Editing a nanobody against a DNA glycosylase domain

The starting design was a nanobody (VHH) of 119 residues, set against a formamidopyrimidine-DNA glycosylase catalytic domain-containing protein from Chitinophagales.

Target sequence: MPEGPSILHLRSELLPFKNKIVKKAGGYGPMPTKWINGKRLLDISTWGKHLLLVFPNGTVRVHLGLFGEVIINERKKINRSFFLEFAKDEINGYVVGAEKLKASPEEVYDWRVDILSKDFDADYIKI

Starting nanobody: QVQLVESGGGLVQAGGSLRLSCAASGSIFQILVAGWYRQAPGKQRELVAAISVLDRIKYADSVKGRFTISRDNAKNTVYLQMNSLKPGDTAVYYCNLLVRIEKREPEYWGQGTQVTVSS

Residues are numbered sequentially along each chain, not by an antibody scheme. Every structure, and every gain or loss in binding, was computed rather than measured.

The nanobody's CDR2 loop, together with Val33 of CDR1, gathered around target Phe67. It also reached target Leu66, Lys76 and Ile78, and its Arg56 formed a salt bridge with target Glu69. CDR3 lay against target Tyr28, Asn79 and Ser81, while the framework touched target Leu66 and Tyr124. Each variant was compared with its parent, the best design up to that point.

The first variant was Phe29→Gln + Val53→Tyr + Arg100→Gln. Phe29 had no steady contact, Val53 rested on target Ile78, and Arg100 lay against target Tyr28 and Asn79, hydrogen bonding to the latter's backbone. When these edits were introduced, predicted binding improved, and the variant became the parent. Tyr53 spanned target Ile78 and Val95, Gln100 kept the old contacts and added a hydrogen bond to target Asn79, and Gln29 grazed target Tyr28. The pose shifted, bringing the binder's Gln30 onto target Ile78 and its Leu32 onto Ile78 and Val95, at the cost of the Arg56 salt bridge and Tyr37's contact with target Tyr124. Better burial of the hydrophobic patch may have helped, but no single edit could be credited.

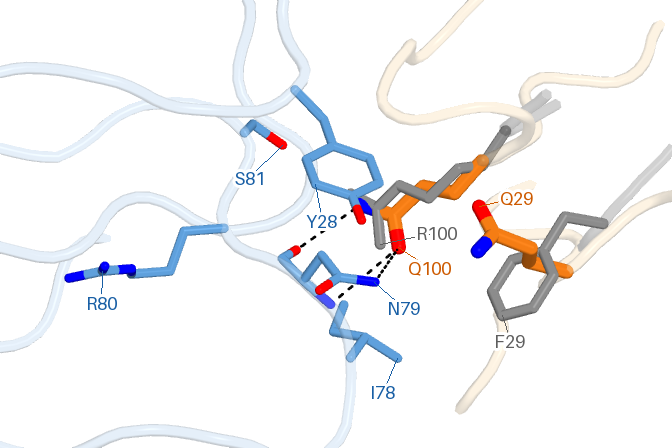
Arg100→Gln and Phe29→Gln near target Tyr28, Ile78 and Asn79, with old side chains in gray, new ones in orange and target residues in blue. Throughout, dashed lines are the polar contacts of just the one model drawn; a bond that most other predictions lack is treated as absent in the text.

Arg56→Trp replaced a CDR2 residue that lay against target Pro2 and Phe67 and hydrogen bonded to the Pro2 backbone. As a result of the edit, predicted affinity fell sharply, and the parent was kept. No reliable pose emerged. A rigid indole probably could not mimic the reach and hydrogen bonding of arginine.

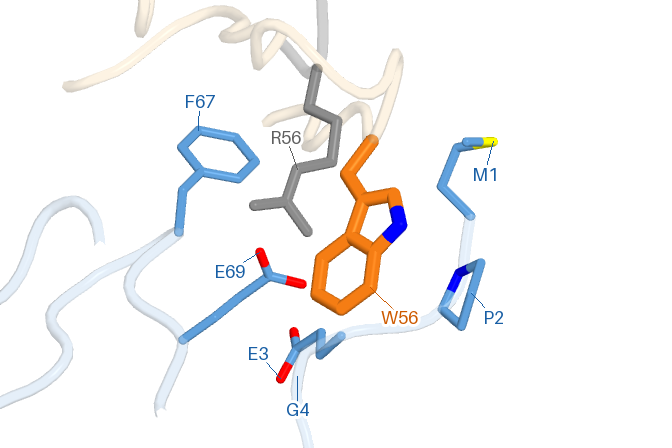
Arg56→Trp with target Pro2, Phe67 and Glu69.

Tyr53→Ile changed the side chain covering target Ile78 and Val95. With this edit, the complex was expected to be far less stable, and tyrosine stayed. The binder could not be placed with confidence. Isoleucine is hydrophobic but short and branched, and may have failed to span both residues, as the original valine had.

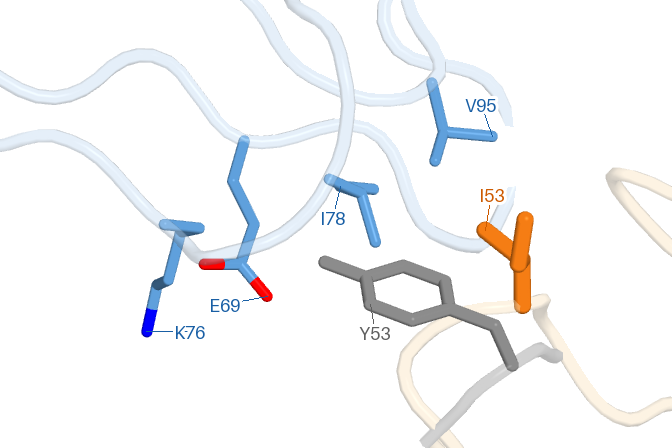
Tyr53→Ile with target Lys76, Ile78 and Val95.

Next came Val33→Ile + Tyr53→His + Leu98→Ile. Val33 sat on target Phe67, Tyr53 on target Ile78 and Val95, and Leu98 only brushed that valine. Owing to these edits, the modelled complex weakened greatly, and they were dropped. No dependable pose was found. A smaller, more polar ring at 53 might have covered the patch poorly, though either isoleucine could also have been responsible.

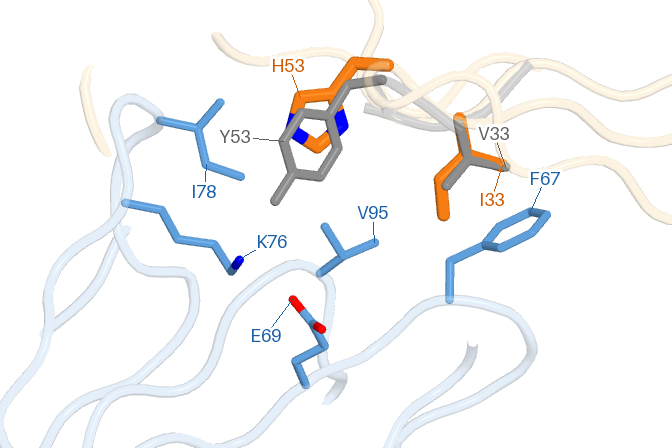
Val33→Ile and Tyr53→His, laid onto the parent's pose, with target Phe67, Ile78 and Val95.

Gln100→Phe altered the CDR3 residue that rested on target Tyr28 and hydrogen bonded to Asn79. Due to this edit, the predicted interaction was severely undermined, and the parent stood. The placement became uncertain. A phenyl ring might in principle stack on tyrosine, but it cannot replace an amide's hydrogen bonds, which probably mattered more.

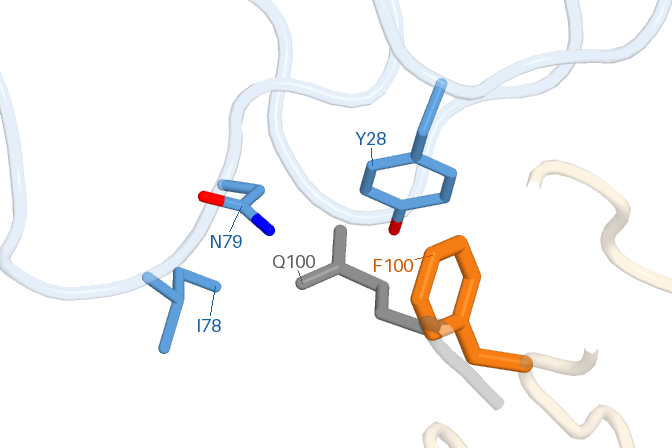
Gln100→Phe with target Tyr28, Ile78 and Asn79.

Arg56→Lys + Arg104→Lys + Glu105→Asp preserved every charge. Arg56 touched target Pro2 and Phe67, and Arg104 skimmed target Tyr28. Glu105 lay against target Tyr28 and Ser81, hydrogen bonding to the serine and pairing backbone to backbone with the tyrosine. In short, binding was predicted to be much worse, and the variant was set aside. Lys56 kept only the Phe67 contact, Lys104 remained peripheral, and Asp105 lost the hydrogen bonds. The binder's Gln30, Leu32 and Gln100 each lost packing, although its Leu98 and Glu102 gained contacts with target Ile127 and Asn79, respectively. Length and geometry apparently counted as well as charge.

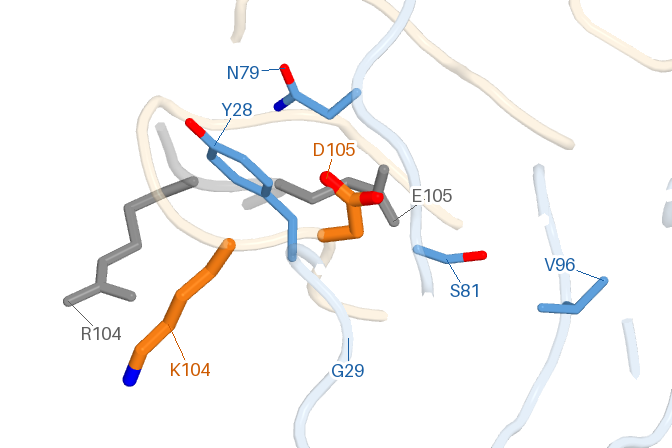
Glu105→Asp and Arg104→Lys with target Tyr28, Asn79 and Ser81.

Gln100→Val returned to the position facing target Tyr28 and Asn79. When it was introduced, computed binding was greatly weakened, so glutamine remained. No convincing pose formed. Valine, like phenylalanine, has no side-chain hydrogen bond donor, whereas arginine and glutamine had both engaged Asn79, suggesting a need for a long polar residue.

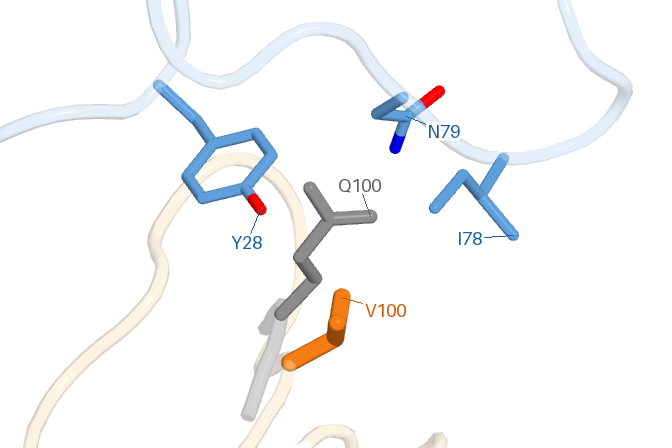
Gln100→Val with target Tyr28, Ile78 and Asn79.

In Gln29→Asp + Ser52→His + Lys58→Arg, the old residues had grazed target Tyr28, rested on target Phe67 and leaned on target Leu66, respectively. As a result of the edits, predicted affinity decreased steeply, and none was retained. The pose was unresolved. Histidine may have crowded Phe67 where serine had fitted, but that edit was not tested alone.

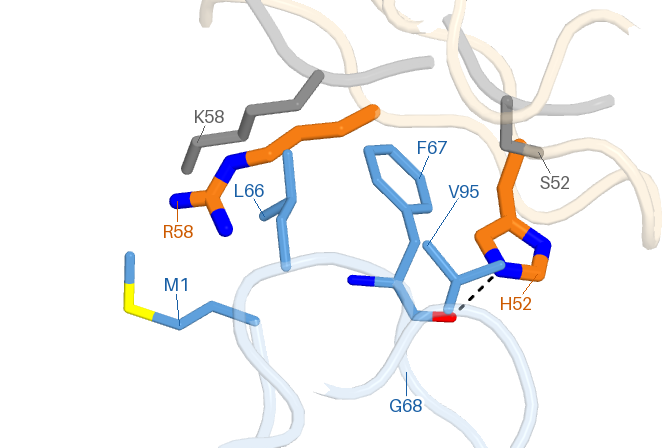
Lys58→Arg and Ser52→His with target Leu66 and Phe67.

Lys103→Phe replaced a CDR3 side chain lying against target Tyr28. With the edit in place, the complex was predicted to be much less stable, and lysine was kept. There was no trustworthy pose to inspect. A flexible chain with a charged tip may have suited this site better than a rigid ring.

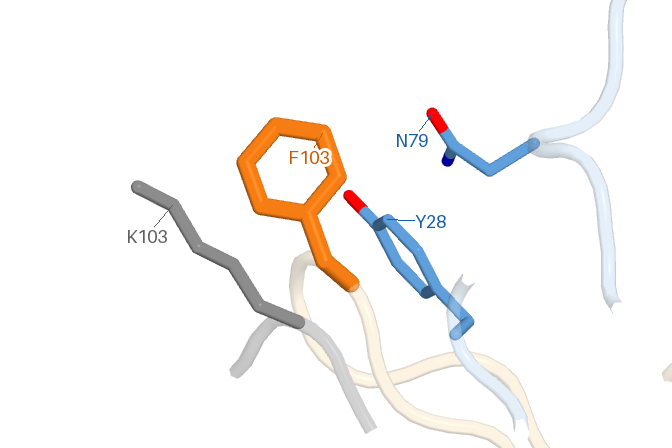
Lys103→Phe, laid onto the parent's pose, with target Tyr28 and Asn79.

Arg56→Tyr + Gln100→Asn + Glu105→Phe changed the residues that hydrogen bonded to target Pro2, to Asn79, and to Tyr28 and Ser81, respectively. Owing to these edits, the computed complex weakened drastically, and the parent was unchanged. The binder found no secure position. Shortening the amide and replacing charged residues with rings plausibly disrupted several polar contacts together.

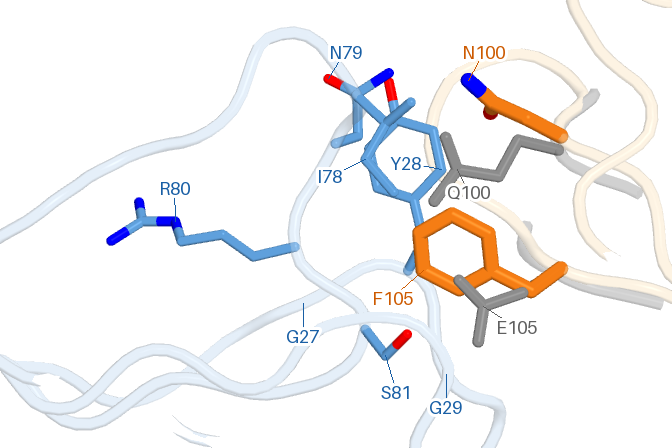
Glu105→Phe and Gln100→Asn, laid onto the parent's pose, with target Tyr28, Asn79 and Ser81.

Gln30→Glu put a negative charge on a CDR1 residue resting against target Ile78. Due to this edit, the predicted interaction was reinforced, and the variant became the parent. Glu30, nearly identical in shape, kept the same contact. No new bond explained the gain, though longer-range attraction to this lysine-bearing part of the target was possible.

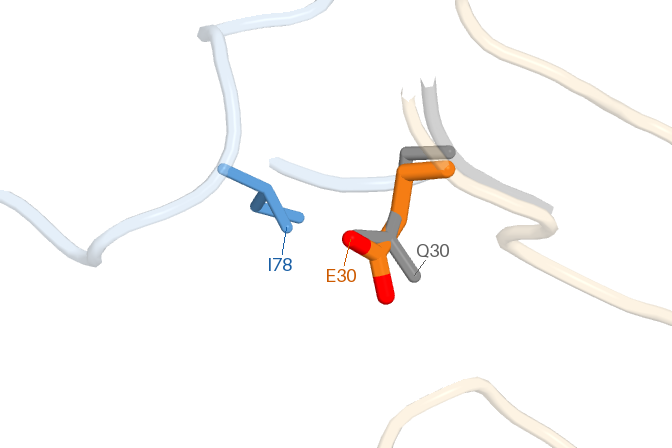
Gln30→Glu with target Ile78.

Gln29→His + Val33→Leu + Arg104→Phe followed. Gln29 and Arg104 had only glancing contact with target Tyr28, while Val33 sat on target Phe67. The verdict was much worse predicted binding, and the edits were discarded. No reliable pose was obtained. Both variants that enlarged Val33 had fared badly, hinting at limited room, but both carried other edits.

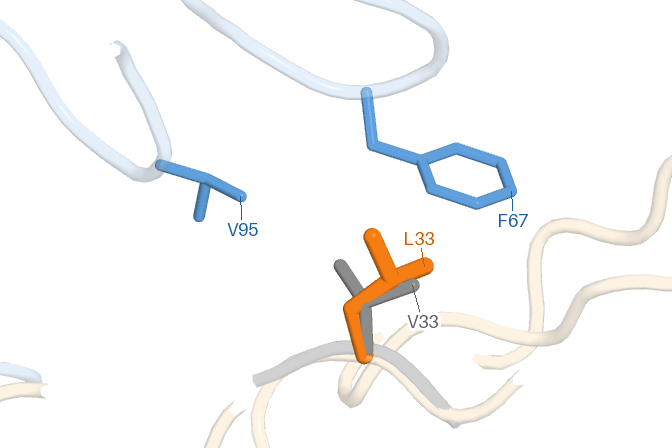
Val33→Leu, laid onto the parent's pose, with target Phe67 and Val95.

Leu54→Asp changed a CDR2 residue that no longer had any steady target contact. When it was introduced, modelled binding improved, and this variant became the parent. Asp54 lay near target Glu69, normally an unfavorable pairing of like charges. However, the binder's Arg56 regained its salt bridge to Glu69, while its Lys58 left target Leu66. The benefit was probably indirect, perhaps through repositioning of the arginine.

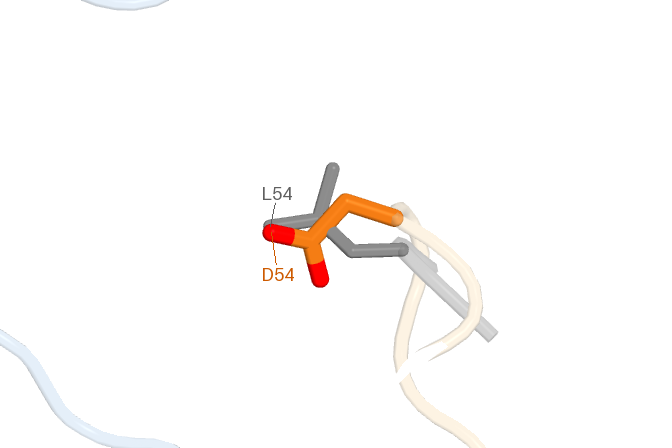
Leu54→Asp, with no target residue close enough to be drawn.

Leu32→Ile + Tyr53→Ala + Ile57→Val altered the pair covering target Ile78 and Val95, along with a residue that skimmed target Phe67. As a result, predicted affinity dropped heavily, and the parent was retained. The pose moved: Ile32 met target Tyr28, Ala53 touched only Ile78, and Val57 stayed marginal. The binder's Glu30 left target Ile78, and its Gln100 lost its hydrogen bonds. New contacts, including a salt bridge from Asp54 to target Lys76, apparently could not offset these losses and the uncovering of Val95.

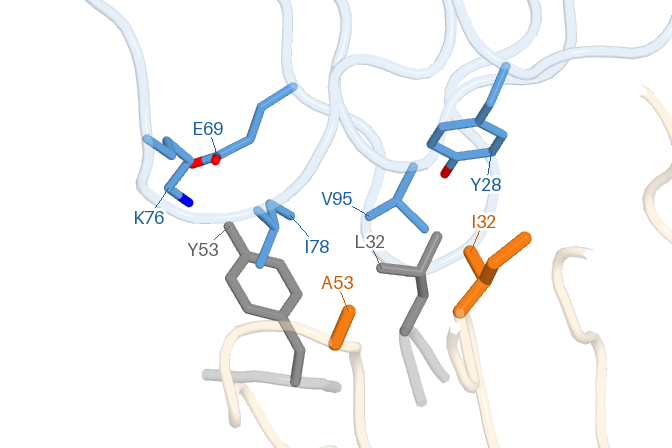
Tyr53→Ala and Leu32→Ile with target Tyr28, Ile78 and Val95.

In Ile51→Phe + Leu98→Met + Glu105→Lys, the first two positions had lightly touched target Phe67 and Val95, while Glu105 hydrogen bonded to target Tyr28 and Ser81. With these edits, the complex was expected to be far less stable, and they were not kept. Phe51 and Met98 remained marginal. Lys105 still lay against target Tyr28 and Ser81 but bonded instead to the Val96 backbone. In the shifted pose the binder's Tyr53 and Lys58 gained contacts, while its Glu30, Leu32 and Gln100 lost packing. The charge reversal was a plausible but unproven cause.

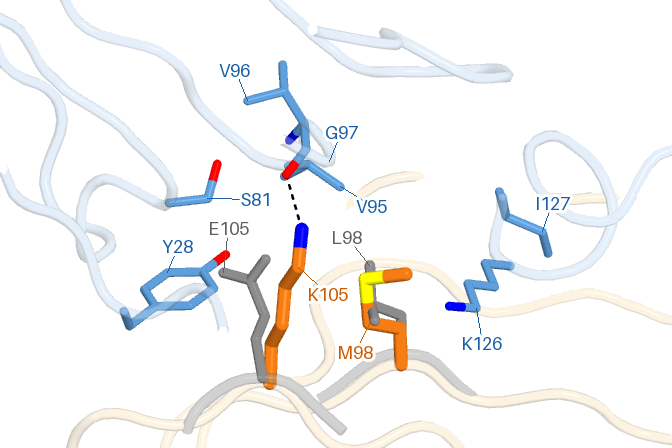
Glu105→Lys and Leu98→Met, with the parent laid onto the new pose, beside target Tyr28, Ser81, Val95 and Val96.

The best design overall carried Phe29→Gln + Gln30→Glu + Val53→Tyr + Leu54→Asp + Arg100→Gln. It was predicted to bind far better than the starting design, with a confidently modelled interface.

Final nanobody: QVQLVESGGGLVQAGGSLRLSCAASGSIQEILVAGWYRQAPGKQRELVAAISYDDRIKYADSVKGRFTISRDNAKNTVYLQMNSLKPGDTAVYYCNLLVQIEKREPEYWGQGTQVTVSS

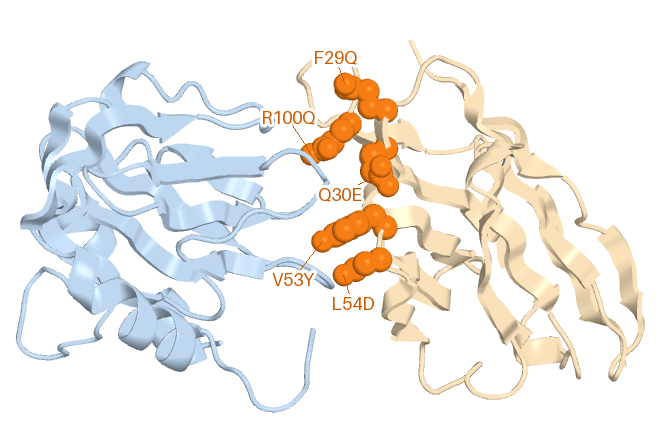
The final complex, with the target in pale blue, the binder in pale orange and side chains that differ from the start as orange spheres.

For this target, the predictions favored covering Ile78 and Val95 with a large aromatic residue and a leucine, the binder's Tyr53 and Leu32, with Glu30 alongside. Target Phe67 was surrounded by the small Val33, Ala50 and Ser52, plus Arg56, which also paired with target Glu69, while framework Leu47 covered target Leu66. Target Tyr28, Asn79 and Ser81 were best met by long polar side chains: Gln100, Lys103 and Glu105. Acidic residues were favored at binder positions 30 and 54, for reasons less clear. The predictions argued against shrinking Tyr53 and against hydrophobic replacements at 56, 100 or 103. More tentatively, since these edits came in groups, they also disfavored added bulk around target Phe67 and shortening or reversing the charge of Glu105.